How can a binder cover a patch of helices and loops where aromatic rings lie beside charged and polar side chains? Burying the rings is favorable, but any polar group buried with them needs a partner to replace the water it loses. The target here is a DUF1643 domain-containing protein from Bacillaceae, and the binder is a nanobody.

Target sequence: MTRPWLPNEIIRTTFDKRGEHRFYLNCTWEQTKKKALFIMLNPSLANQETCDPTVDKCIHFAKKKNCGSIEIVNLFSLISPNPNELLSKEVKSHSENINYISQSIQNSDFIVAAWGEQGVWFNACYKVLALVETFDKQLYCLGTNRHGLPRHPGRLGKNVEIVPYKIFGDS

Starting nanobody: QVQLQESGGGLVQAGGSLRLSCAASGSMFKVNAMGWYRQAPGKQRELVAVIWGQLTSSADSVKGRFTISRDNAKNTVYLQMDSLRPEDTAVYYCNALIRRPSPIEYWGQGTQVTVSS

A model of the two together, with the target as the first chain:
Amino acid sequence: MTRPWLPNEIIRTTFDKRGEHRFYLNCTWEQTKKKALFIMLNPSLANQETCDPTVDKCIHFAKKKNCGSIEIVNLFSLISPNPNELLSKEVKSHSENINYISQSIQNSDFIVAAWGEQGVWFNACYKVLALVETFDKQLYCLGTNRHGLPRHPGRLGKNVEIVPYKIFGDS
Amino acid sequence: QVQLQESGGGLVQAGGSLRLSCAASGSMFKVNAMGWYRQAPGKQRELVAVIWGQLTSSADSVKGRFTISRDNAKNTVYLQMDSLRPEDTAVYYCNALIRRPSPIEYWGQGTQVTVSS
């Protein structure tokens, strides 16, 4: 169930010209505290006016880590409430999406990988892992599945902890 | 520049096996992920399997039958395909993700796999 943003939540979003792709979402509730960057699969219902349940969980996990804001970027930029339908679409990501991901990774010190099992399609998660390695950033996650892929927040309980995520390519 | 050389395709009877190989050459940069996709006539290209370090992932339709492996010294990826079915008939494409300042994907030309009844 979606909700309106609270009065103390300051929101910034970036969409493509046609409003079909969301590149970036920031929610700030305490400007003096650190930010958490979540890298997830694709945008759903959250926008300038409305929070969705997944973003709300990201806020919860960030608050447990004493953060004052979240940033959200996605492996695929196409807005779709149903991830299963996402992978059947011909255009899943705007050509500019990788630039928003790269800039966010470069400018963040607390980065949470949260794209789930479908992140492997078209090397989407591996492109991001290569950027993280290039910028020498530490990744975190909300736990991993049995194949070492980071879990998506949508199915997680509130007691899940953000932990280090140490799986990189060859080394 | 970077070239992907595929081999191992061909015609095989159902229940049989094939081993695909793909070598990445010409790269001065780290090869991060390697994998296989396939495309049957009239269908979209789909992921078959991908390997990055110790991480592997494969399509549900091939789990238990196909095994991806990699020789990092040779920058070569392998796909062992066992218990082949007619529905595995497709062009199989090698894919490699090369580390750059921004990561770049390279694709092979494809190798035909045909599984007859």

None of these binders has been made or tested, and all structures and binding effects are computed. Residues are numbered sequentially along each chain, without antibody numbering. Each design is compared with the parent sequence, meaning the best one so far.

Does the nanobody bind the target better with L55W? No, it is predicted to bind worse. In CDR2, Leu55 rests against the target's Tyr126 and Gly148. With tryptophan there, no reliable binding pose emerges, perhaps because the large, rigid ring is hard to accommodate.

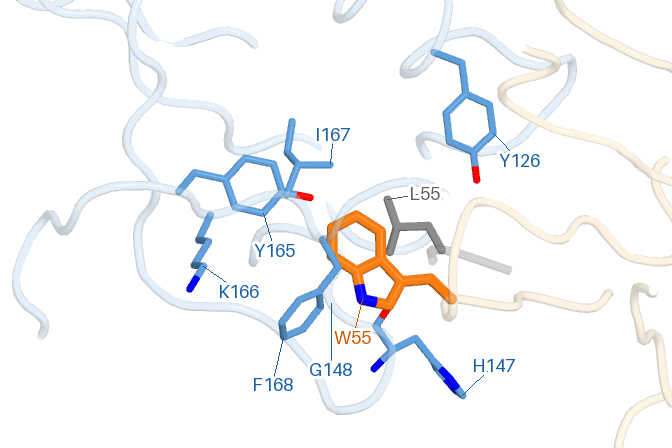
L55W near target Tyr126, His147 and Gly148, with the old side chain gray, the new one orange and target residues blue. Dashes in these pictures mark polar contacts in a single prediction; the description keeps to bonds found in a majority of the models.

Does L97F leave binding intact? Yes, and the prediction improves. Leu97 in CDR3 lies against the target's Tyr126 and Lys127, whereas phenylalanine meets Asn123 and Tyr126, plausibly offering the tyrosine a broader, flatter face.

The pose also shifts. The binder's Gln44, Leu47 and Val50 gain contact with target Glu90, Phe122 and Val120, respectively, while Val50 leaves Tyr126, Trp52 leaves Leu129 and Ser57 draws back from Val120. The benefit may therefore extend beyond the ring itself. L97F joins the parent sequence.

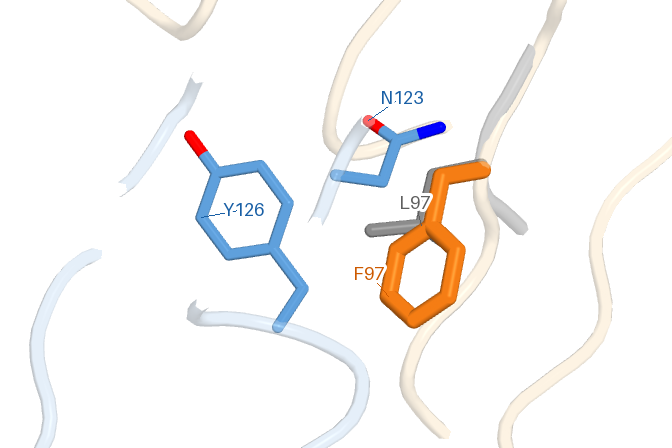
L97F with target Asn123 and Tyr126, the old binder laid onto the new pose.

What is the verdict on V50I+N95D? The pair is predicted to be detrimental. Val50 in CDR2 touches the target's Val120, and Asn95 in CDR3 hydrogen-bonds to its Asn123. The design has no dependable pose. Isoleucine adds bulk, while aspartate trades a hydrogen-bond donor for a charge, and either could be responsible.

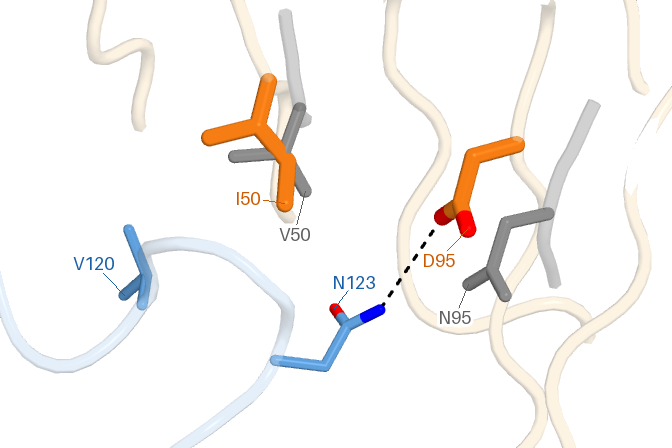
V50I+N95D with target Val120 and Asn123.

Is binding any better with V50L? No, modelled binding is worse. Leucine is hydrophobic like valine, yet the contact with target Val120 gives way to an uncertain pose. Both larger residues tried here appear in poorer designs, suggesting limited room.

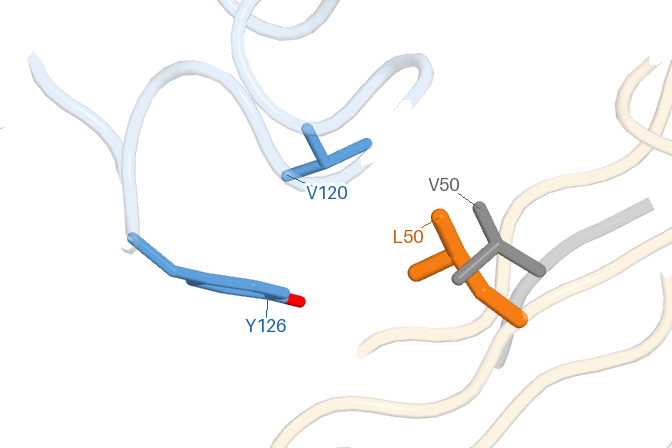
V50L with target Val120 and Tyr126.

Does binding survive R99N+R100H? No, the predicted impairment is large. In the parent sequence, both CDR3 arginines form salt bridges with the target's Glu133 and Asp170, and Arg100 also lies against Glu133. The design cannot be placed with confidence, probably because two shorter, largely neutral residues leave this acidic patch without partners. Their separate contributions are unknown.

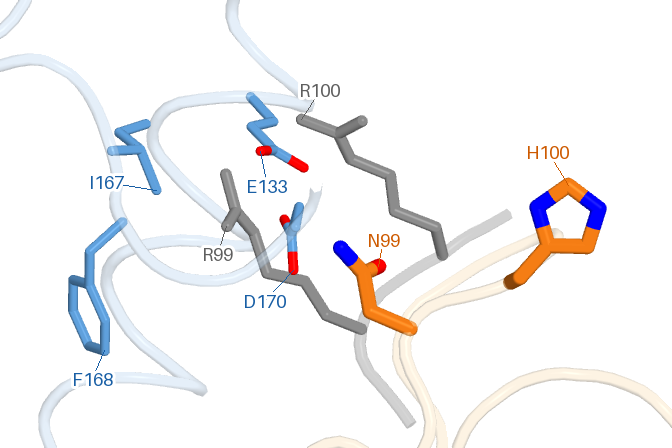
R99N+R100H near target Glu133 and Asp170, the variant laid onto the earlier design's pose.

How does P103L fare? It is computed to be detrimental. Pro103 in CDR3 sits against the target's Ala130, and with leucine the pose is no longer well defined. Proline restricts the backbone, so it may help shape the loop as well as supplying a compact contact.

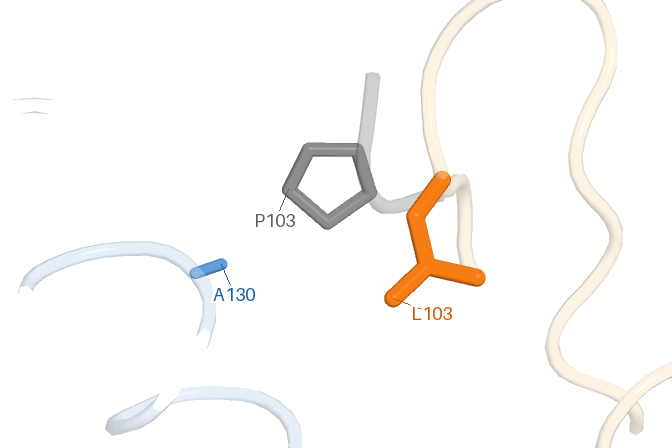
P103L with target Ala130, the variant laid onto the earlier design's pose.

Does N32R+L55H make a better binder? No, it is expected to bind far worse. Asn32 in CDR1 hydrogen-bonds to the target's Asp170, and since the pose shifted, Leu55 nestles among target Glu117, Val120, His147 and Leu149. The design finds no convincing pose. Arginine might seem suited to an aspartate, but it is much longer than asparagine, and histidine brings polarity to a partly greasy spot. The blame cannot be divided.

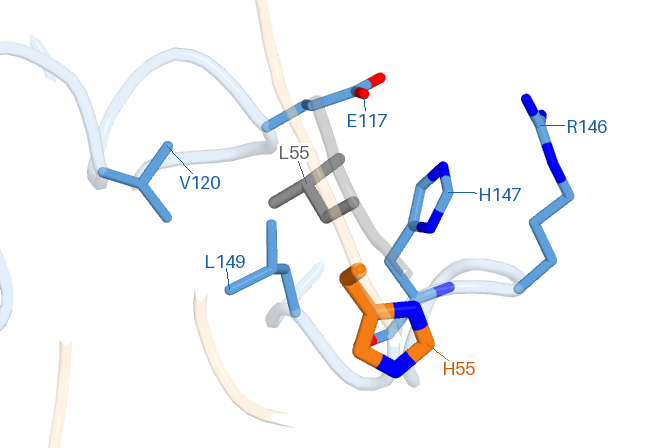
L55H with target Glu117, Val120, His147 and Leu149.

Does R99E preserve binding? No, it impairs predicted binding and leaves the pose in doubt. The binder's Arg99 pairs with target Glu133 and Asp170, so glutamate puts a negative charge where a positive one meets two acids. Repulsion and the loss of those salt bridges are the likely causes.

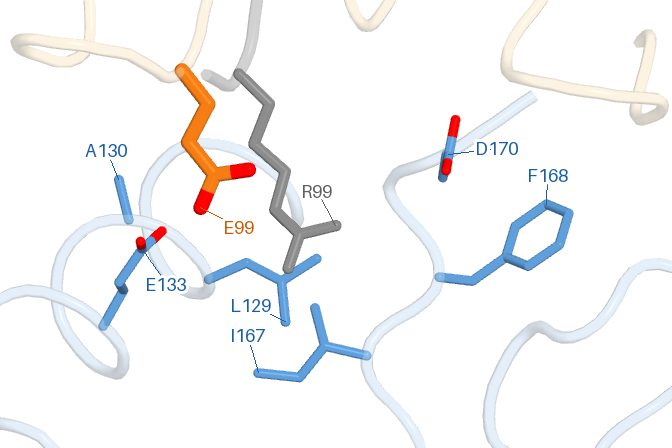
R99E near target Glu133, Phe168 and Asp170.

What is the verdict on P103W? It is detrimental in the prediction. Tryptophan offers far more surface than the proline touching target Ala130, but no trustworthy pose results. As with leucine, added bulk or a looser loop could explain the loss.

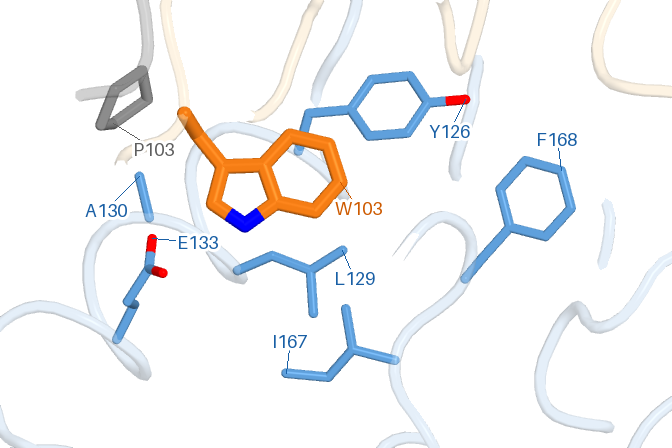
P103W near target Tyr126, Ala130 and Phe168.

Does the nanobody bind better with N32I+Q54G? No, computed binding is far worse, with no settled pose. Isoleucine cannot make the side-chain hydrogen bond that Asn32 offers target Asp170. Gln54 in CDR2 only grazes the target's His147, but glycine could make that loop more flexible. Either substitution may contribute.

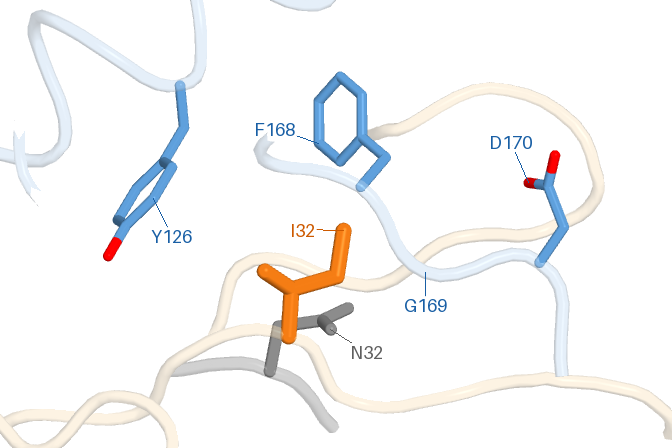
N32I near target Tyr126, Phe168 and Asp170.

Does L55M+F97V leave binding intact? No, it is predicted to impair it severely, and the pose is unresolved. Valine removes the ring that meets target Asn123 and Tyr126, while methionine puts a flexible, unbranched chain in Leu55's place beside target Val120 and Leu149. Packing may suffer at both positions.

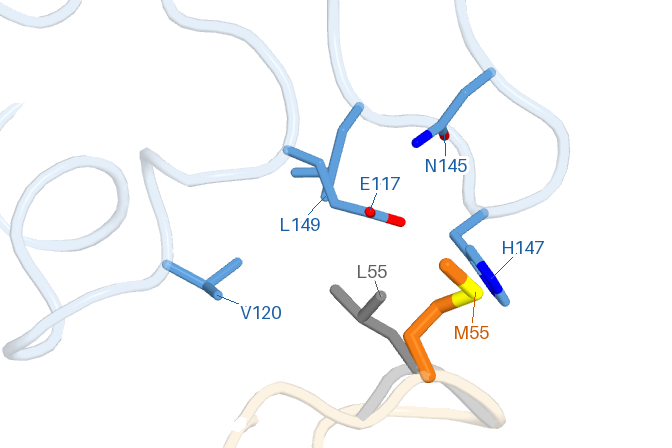
L55M near target Val120, His147 and Leu149, the variant laid onto the earlier design's pose.

What about L55I+F97Y? The modelled effect is detrimental, although both substitutions are conservative. Isoleucine moves the branch point of the side chain beside target Val120, and tyrosine adds a hydroxyl to the ring against target Asn123 and Tyr126. No clear pose remains, which hints that at least one position is sensitive to exact shape or polarity.

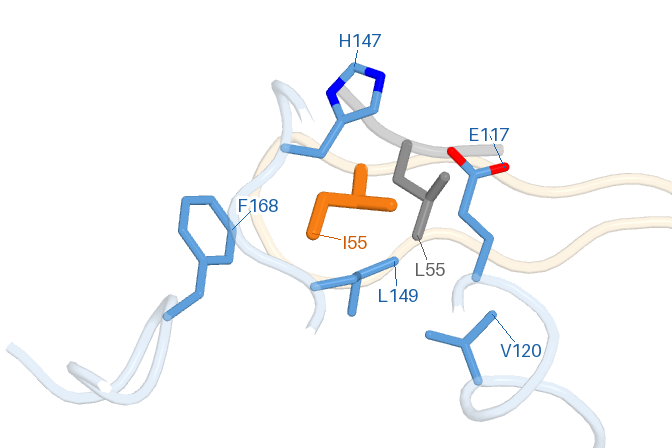
L55I with target Glu117, Val120, His147 and Leu149.

Does Q54S+S57Q improve binding? Yes, the prediction is better. Both positions lie in CDR2, where Gln54 only brushes the target's His147 and Ser57 scarcely reaches its Val120 and Trp121. Now Ser54 hydrogen-bonds to His147, while Gln57 hydrogen-bonds to Glu117 and Trp121 and leans on Val120. Each polar side chain seems better matched in length to its partners, though neither can be credited alone. Both enter the parent sequence.

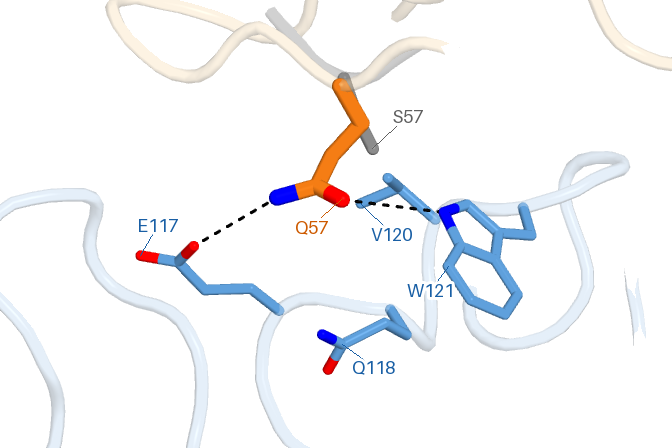
S57Q with target Glu117, Val120 and Trp121.

Does binding hold up with N32Y+W52V? Yes, and the predicted improvement is large. In the current parent sequence, Asn32 has no persistent target contact. Tyr32 lies against the target's Phe168 and hydrogen-bonds to its Asp170, combining a ring and a polar tip in a way that the arginine and isoleucine tried earlier cannot. In CDR2, Val52 keeps Trp52's contacts with target Val120 and Tyr126 using much less bulk.

Elsewhere, the binder's Arg99 gains contact with Phe168, while its Leu55 loses Leu149 and its Gln57 loses Val120. The gain belongs to the pair of substitutions, and both are carried forward.

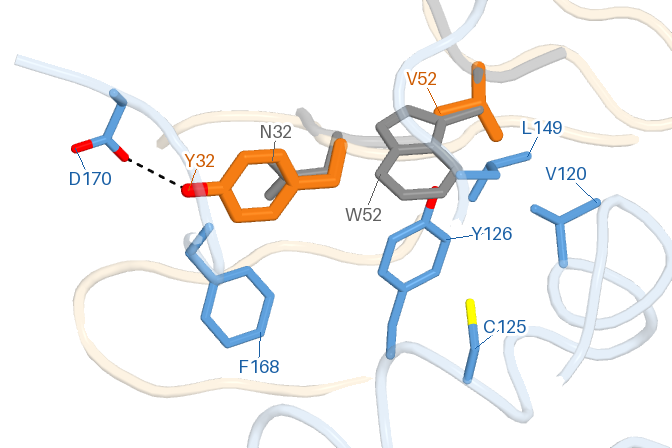
N32Y+W52V with target Val120, Tyr126, Phe168 and Asp170.

What is the verdict on R100A? It is predicted to be beneficial. By now the binder's Arg100 no longer holds its earlier salt bridges or any steady target contact, and alanine makes none either. Arg99 also loses its contact with target Phe168, so the contacts do not explain the gain. R100A is kept.

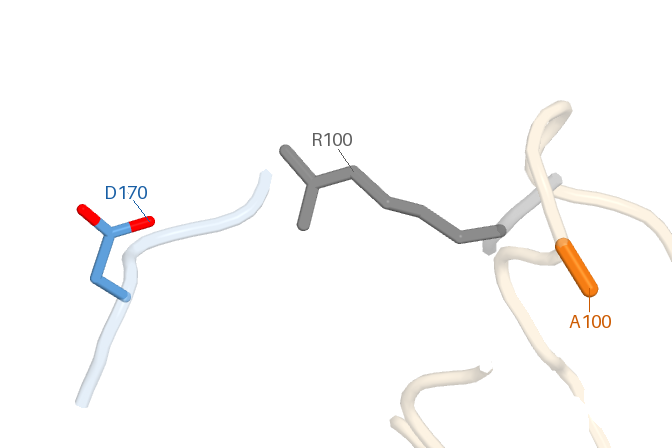
R100A with target Asp170.

The best design overall carries N32Y+W52V+Q54S+S57Q+F97 from these steps, the phenylalanine coming from L97F, together with R100A. It has a confidently modelled interface and is predicted to bind far better than the starting nanobody.

Final nanobody: QVQLQESGGGLVQAGGSLRLSCAASGSMFKVYAMGWYRQAPGKQRELVAVIVGSLTQSADSVKGRFTISRDNAKNTVYLQMDSLRPEDTAVYYCNAFIRAPSPIEYWGQGTQVTVSS

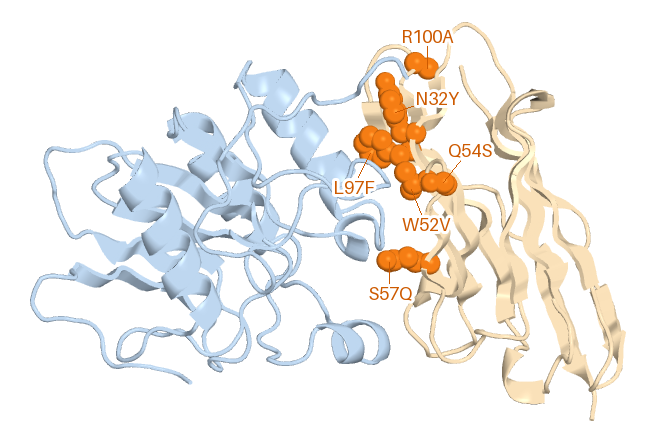
The final complex, with the target pale blue, the binder pale orange and side chains that differ from the start as orange spheres.

What does this target want from a binder? The predictions favor aromatic side chains around its Tyr126 and Phe168, supplied by the binder's Phe97 and Tyr32, with compact Val52 against Tyr126 and Val120. Leu55 covers target Glu117, Val120 and His147, and Pro103 meets Ala130 and Phe168. The framework contributes too, with Tyr37 on target Phe122 and Leu47 on Leu87, Trp121 and Phe122.

Around this core, the predictions favor polar residues that reach a partner: binder Ser54 to target His147, Gln57 to Trp121, Asn95 to Asn123, Glu105 to Asn123 and Lys127, and Arg99 to Glu133. Alanine is preferred at binder position 100 once the arginine there is idle. The changes to avoid, by these predictions, are an acid at 99, larger side chains at 50 or 103, and replacing Leu55 or Phe97, although the evidence for those last two comes mostly from paired substitutions.